Engineer: The target is the ribonuclease P protein component from Clostridia.

Target sequence: MREKLTKLKKTQEFKRVYSNGKTVANRFIVMYYMPNGLQVNRAGYSVSKKIGKSVVRNRVKRLLHESFRLLNSNLRQGYDVVFVARGKIAEADFHTLKESIEKLLKKTPLYEEKER

Starting nanobody, numbered sequentially along the chain: EVQLVESGGRLVRTGGSLRLSCAASGLTSSNYGISWFRQAPGKEREVVADISGRRGITWHADFVKGRFTISRDNAKNTVYLQMNSLKPEDTAVYYCARVTNWRSGGKWHWGQGTQVTVSS

All structures and binding outcomes here are computed rather than measured.

In the binder's CDR2, Ser52 rests against target Pro109. Would you expect S52K to help the binder engage?

Analyst: No, it is predicted to hinder engagement, and the candidate has no reliable pose. A long lysine may not fit where the small serine sits. Ser52 stays.

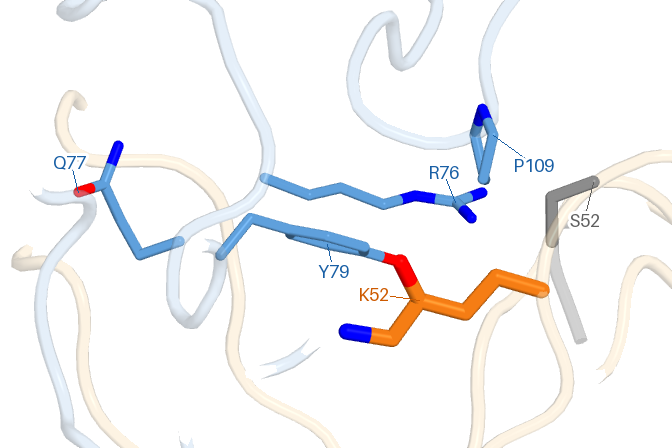
S52K, with the old side chain in gray, the new one in orange, and target Arg76, Gln77, Tyr79 and Pro109 in blue. Only one of the repeated predictions is pictured each time, with dashes for its possible hydrogen bonds; a bond that most other predictions lack is treated as absent in the text.

Engineer: Gly106 in CDR3 only grazes target Gln39. Is the G106N candidate predicted to be the better binder?

Analyst: No, it is predicted to be worse, so glycine stays. Its placement is uncertain, but the loop may need glycine's flexibility or lack room for a side chain.

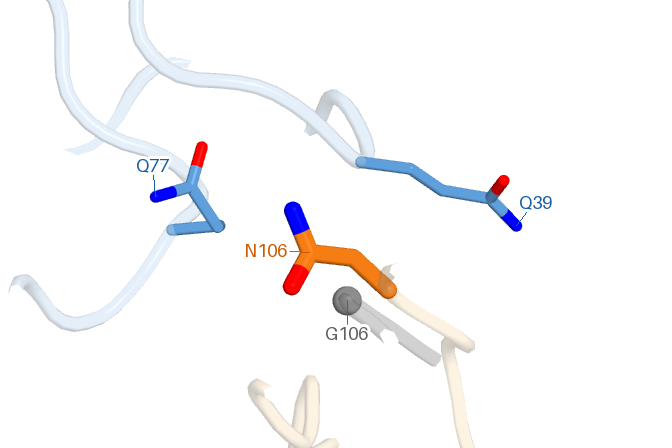
G106N beside target Gln39 and Gln77.

Engineer: Take that same glycine, at the edge of target Gln39. Is G106T bad news for binding?

Analyst: Yes, predicted binding suffers, and we keep glycine. Again no dependable pose emerges. Threonine and asparagine differ in shape, so the shared problem is plausibly the loss of glycine itself.

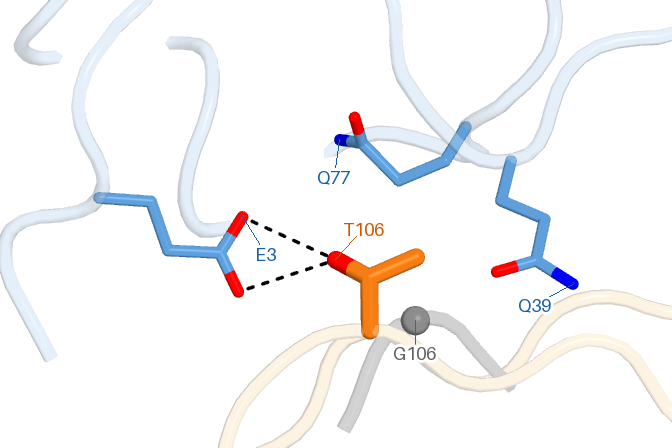
G106T with target Glu3, Gln39 and Gln77.

Engineer: Tyr32 in CDR1 brushes target Glu112, and Val99 in CDR3 leans on target Gln77. Which should bind more tightly, a candidate with Y32P and V99E or the best design so far?

Analyst: The best design so far, still the starting one, is predicted to. The candidate cannot be placed with confidence. Proline could distort CDR1, or glutamate could suit valine's spot poorly, but their effects cannot be separated.

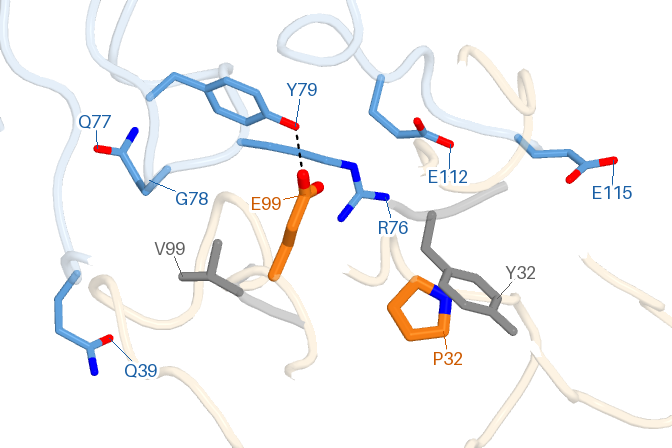
Y32P and V99E with target residues including Arg76, Gln77 and Glu112.

Engineer: Ser104 in CDR3 has no consistent contact with the target. How does S104G compare with the best design so far?

Analyst: It probably matches it, and is not carried forward. Glycine makes no lasting contact either, which may explain the tolerance. Elsewhere, binder Trp108 picks up target Gly37, while binder Asn101 loses its contact with target Asn74.

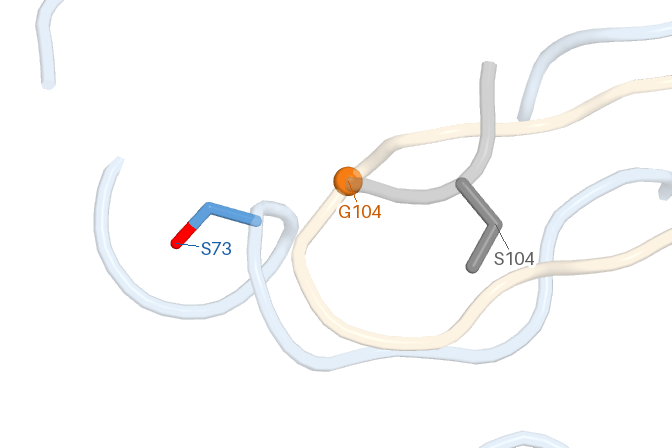
S104G near target Ser73, with the old binder laid onto the new pose.

Engineer: Trp108 in CDR3 lies against target Leu38 and Gln39 and hydrogen-bonds to the Leu38 backbone. Would you expect W108R to help?

Analyst: Yes, it is expected to help, and this becomes the best design so far. Arginine keeps the hydrogen bond and the Gln39 contact but gives up the packing against Leu38. This target loop may need a hydrogen-bond donor more than a large aromatic ring.

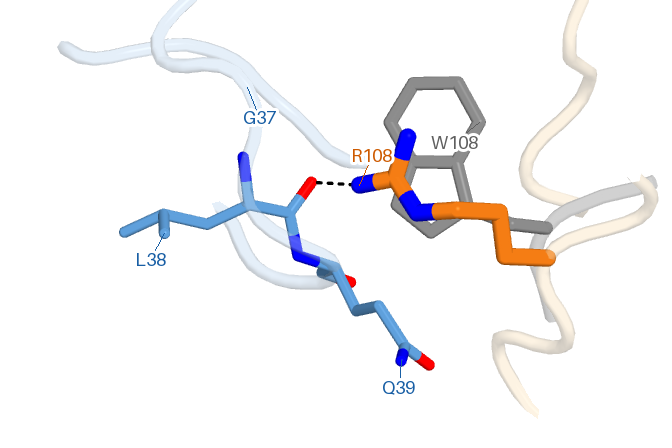
W108R beside target Gly37, Leu38 and Gln39.

Engineer: Ile57 in CDR2 sits against target Lys107, Thr108 and Pro109. Is the I57L candidate predicted to bind better?

Analyst: Yes, it is predicted to, so I57L joins W108R. Leucine retains target Thr108 and Pro109 but not Lys107, and binder Arg103 stops packing against target Ser73. The contacts alone don't explain the gain; perhaps leucine's branching fits this patch more comfortably.

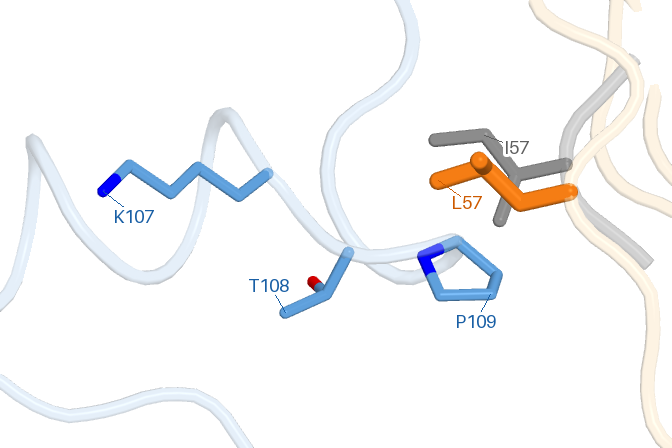
I57L with target Lys107, Thr108 and Pro109.

Engineer: Gly33 in CDR1 hydrogen-bonds through its backbone to target Glu112. Is G33A bad news?

Analyst: Yes, predicted binding suffers badly, so glycine stays. Alanine touches target Arg76 and loses the Glu112 bond. Binder Asp50 also loses its salt bridge to Arg76, although binder Arg55 gains one to target Glu113. The added methyl probably disturbs the arrangement around Arg76.

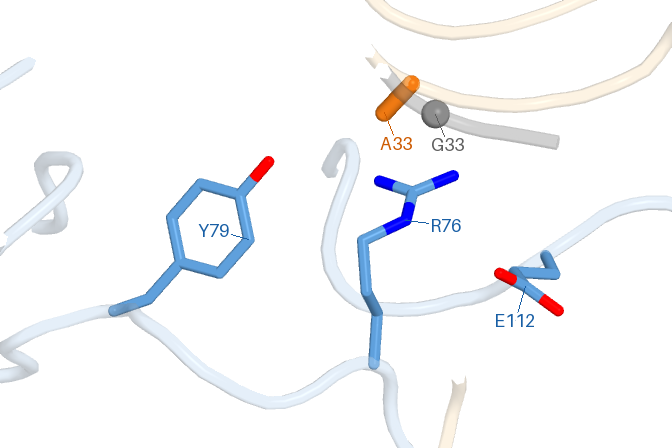
G33A with target Arg76, Tyr79 and Glu112.

Engineer: Back to binder Ser52, against target Pro109. Which should bind more tightly, the S52E candidate or the best design so far?

Analyst: The best design so far, by a wide predicted margin. The candidate has no trustworthy pose. Since lysine and glutamate both hurt, size is a likelier cause than the sign of the charge.

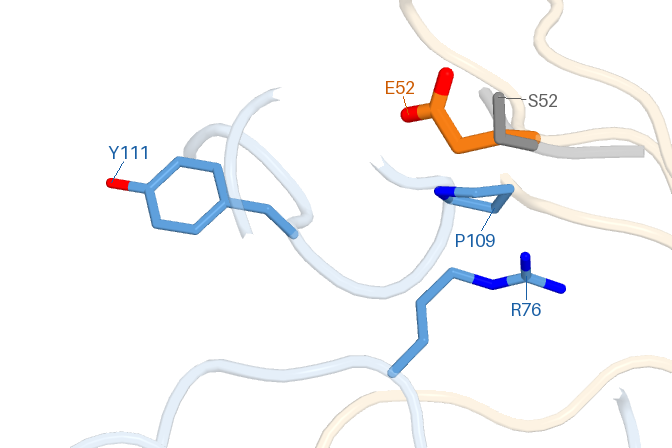
S52E with target Arg76, Pro109 and Tyr111.

Engineer: Asp50 in CDR2 forms a salt bridge with target Arg76, hydrogen-bonds to Tyr79 and touches Pro35. How does D50K fare against the best design so far?

Analyst: It probably underperforms by a long way, so aspartate stays. No clear binding arrangement emerges. Reversing the charge would remove the salt bridge and put a positive group beside target Arg76, a likely source of repulsion.

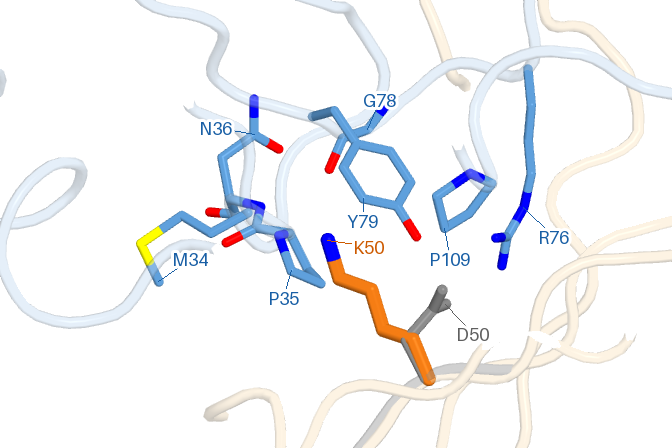
D50K laid onto the earlier design's pose, with target residues including Pro35, Arg76 and Tyr79.

Engineer: Arg103 in CDR3 shares a backbone-to-backbone hydrogen bond with target Ser73. Would you expect R103S to help?

Analyst: No, it is expected to hinder engagement, and arginine stays. Serine only skims target Ser73 and Lys114. Other contacts shift too: the backbone bond to target Glu112 passes from binder Gly33 to Gly53, and binder Thr58 loses its bond to target Lys22. Arginine may help position the loop even though its bond uses the backbone.

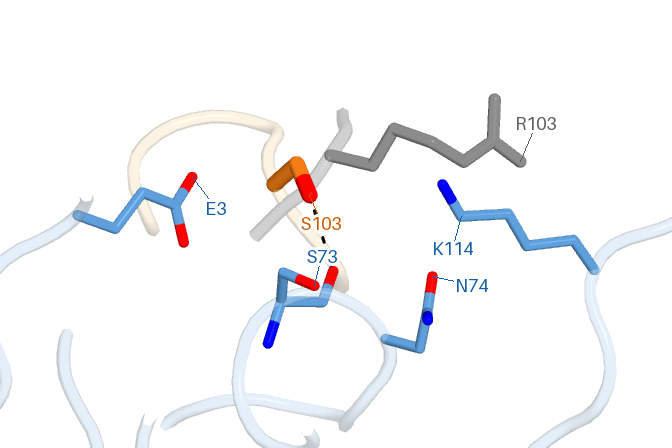
R103S with target Glu3, Ser73, Asn74 and Lys114.

Engineer: Binder Val99 rests on target Gln77. Is the V99L candidate predicted to be the better binder?

Analyst: No, it is predicted to be far worse and is dropped. Leucine reaches target Gln39 as well as Gln77, while binder Arg108 loses its Gln39 contact. The extra bulk may crowd this polar spot.

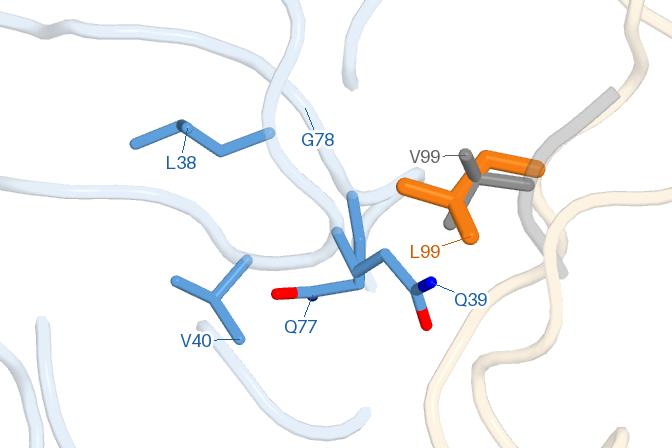
V99L with target residues including Gln39, Gln77 and Gly78.

Engineer: At binder Ser52 again, next to target Pro109, is S52R bad news?

Analyst: Yes, predicted binding falls sharply, so serine stays. The pose is unresolved, as with lysine and glutamate, which suggests this site cannot accommodate a long, charged side chain.

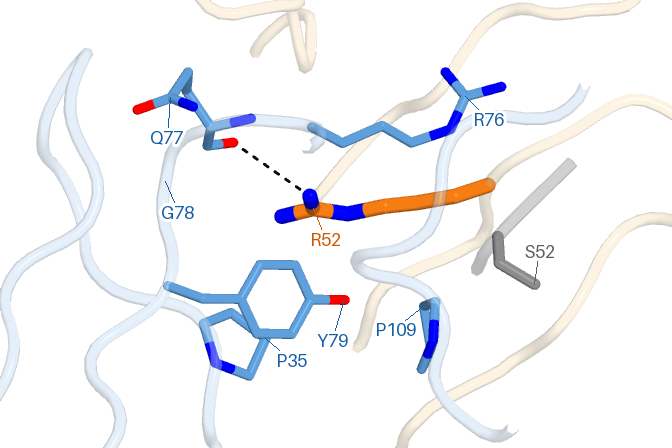
S52R with target residues including Arg76, Tyr79 and Pro109.

Engineer: Ser29 in CDR1 now makes only glancing contact with target Glu115. Which should bind more tightly, the S29G candidate or the best design so far?

Analyst: Neither; they look equivalent in the predictions, and we keep serine. Glycine has no persistent target contact, so that light touch probably contributes little.

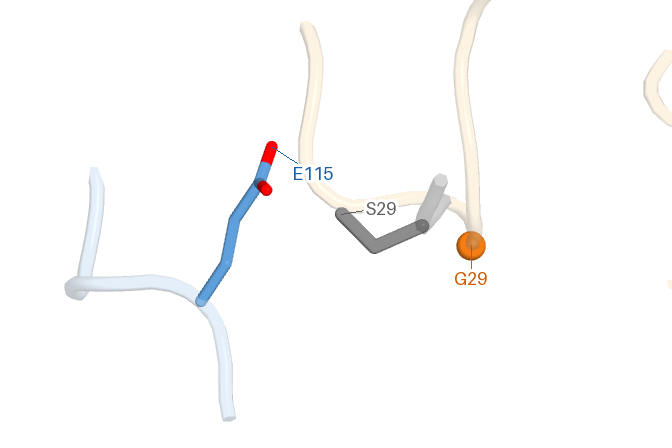
S29G near target Glu115.

Engineer: Binder Val99 still sits against target Gln77. How does V99A compare with the best design so far?

Analyst: It probably outperforms it, and is carried forward. Alanine just brushes target Arg76 and Gln77. Binder Arg108 loses its contact with target Gln39, as it does with V99L, so that loss cannot explain the opposite outcomes. A smaller side chain may let the surrounding surfaces settle together.

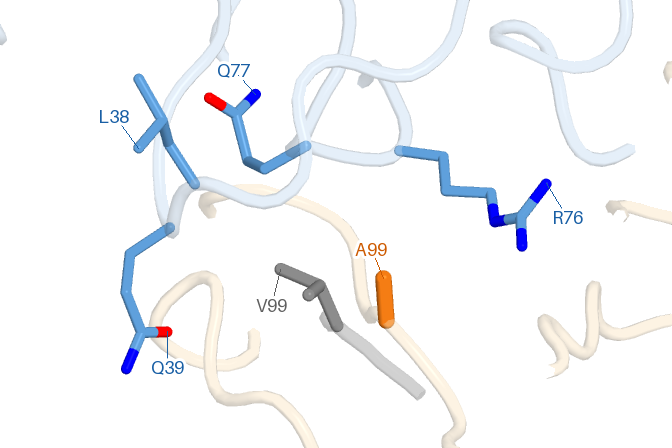
V99A with target Leu38, Gln39, Arg76 and Gln77.

Engineer: Thr58 in CDR2 now scarcely reaches target Lys22. Would you expect T58R to help?

Analyst: No, it is predicted to hinder engagement severely, so threonine stays. The arginine's backbone hydrogen-bonds to target Lys22, and the contacts don't account for the drop.

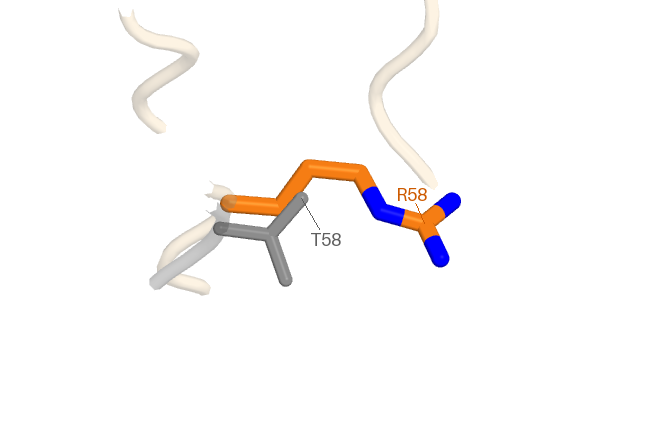
T58R, with no target residue close enough to be drawn.

Engineer: In CDR3, Trp102 lies against target Glu3 and Ser73 and bonds backbone to backbone with Ser73, while Ser104 has no stable target contact. Is a candidate with W102A and S104N predicted to bind better?

Analyst: Yes, it is predicted to, and both replacements are kept. Binder Ala102 makes backbone-to-backbone hydrogen bonds with target Ser73 and Leu75 and nestles against Ser73 and Gln77. Binder Asn104 finds no regular partner. Removing the large ring may let the backbones approach, but neither replacement is tested alone, so the credit goes to the pair.

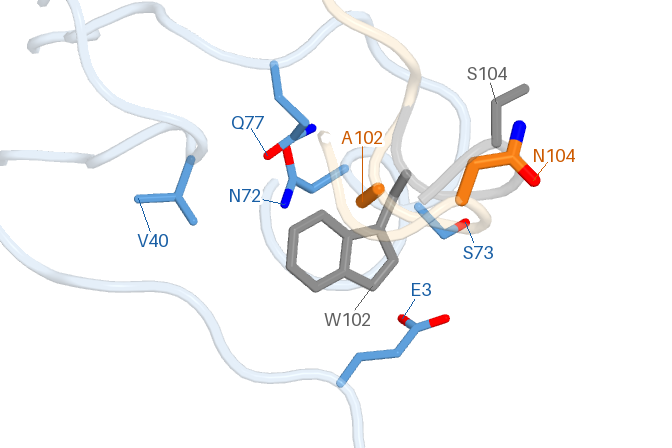
W102A and S104N with target residues including Glu3, Ser73 and Gln77.

Engineer: Ile34 in CDR1 grazes target Arg76, and binder Arg108 hydrogen-bonds to the backbone of target Leu38. Which should bind more tightly, a candidate with I34A and R108F or the best design so far?

Analyst: The best design so far is predicted to, by a large margin. Ala34 still grazes Arg76. Phe108 meets target Gly37 and Gln39, with a backbone bond to Gln39, but the Leu38 bond is gone. Despite some gains in CDR2, CDR1 loses contacts with target Glu112, Glu113 and Glu115. The missing donor, weaker support for CDR1, or both could be responsible.

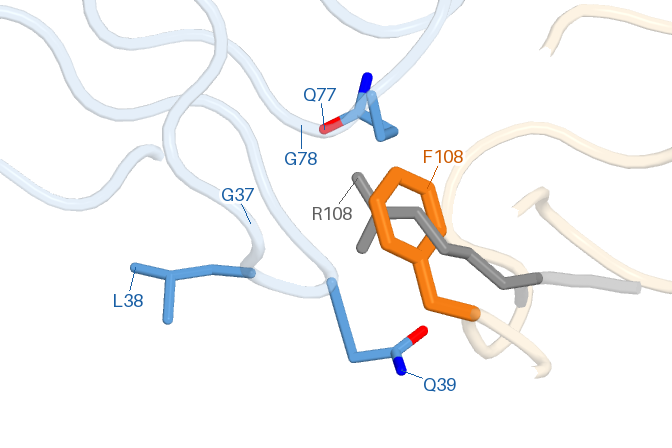
R108F with target residues including Gly37, Leu38 and Gln39.

Engineer: Binder Tyr32 lightly touches target Glu112. How does Y32F compare with the best design so far?

Analyst: It probably matches it, so tyrosine stays. Phenylalanine touches Glu112 just as lightly, suggesting the hydroxyl matters little. Binder Ser29 and Asn31 lose their contacts with target Glu115 and Glu113, respectively, at no evident cost.

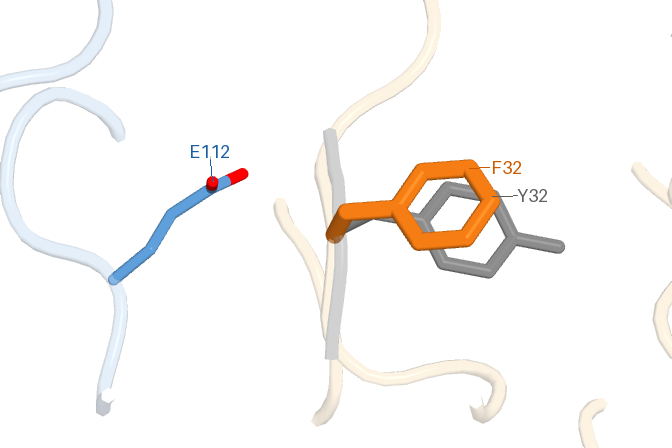
Y32F near target Glu112.

Engineer: Which design comes out best overall?

Analyst: The one carrying I57L, V99A, W102A, S104N and W108R. It is predicted to bind far better than the starting nanobody, and its interface is modelled with confidence.

Final sequence: EVQLVESGGRLVRTGGSLRLSCAASGLTSSNYGISWFRQAPGKEREVVADISGRRGLTWHADFVKGRFTISRDNAKNTVYLQMNSLKPEDTAVYYCARATNARNGGKRHWGQGTQVTVSS

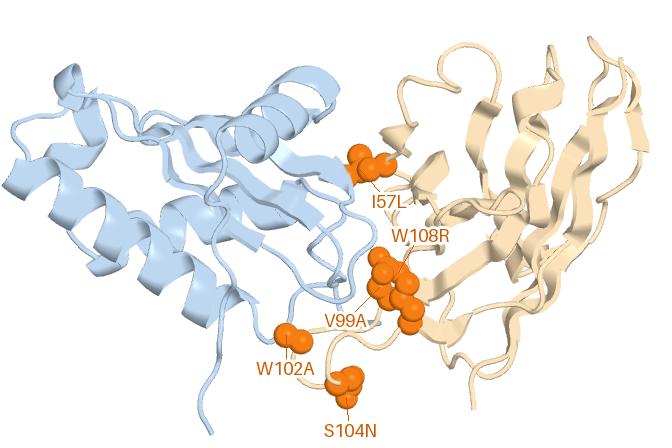
The whole final complex, with the target in pale blue, the binder in pale orange and the side chains that differ from the start as orange spheres.

Engineer: What does this target want from a binder?

Analyst: The predictions favor an acidic anchor, binder Asp50, paired with target Arg76 and Tyr79. Nonpolar contacts accompany it: binder Leu57 on target Thr108 and Pro109, and binder Phe37, Val47 and Trp59 along target Met34, Pro35 and Gly37, though those three binder positions are never varied.

They also favor small residues at close quarters, namely binder Gly33, Ser52, Ala99 and Gly106. In CDR3, Ala102, introduced together with Asn104, bonds to the target backbone at Ser73 and Leu75, and arginine does better than serine at 103. At binder position 108, the preference is for arginine, donating a hydrogen bond to the backbone of target Leu38.

The predictions argue against reversing the charge at binder position 50, long charged residues at 52, arginine at 58, added bulk at 33, 99 or 106, and the pairs Y32P with V99E and I34A with R108F. S29G, Y32F and S104G appear neutral. Extra contacts alone are a poor guide here: at position 99, leucine touches more of the target, yet alanine gives the better predicted binder.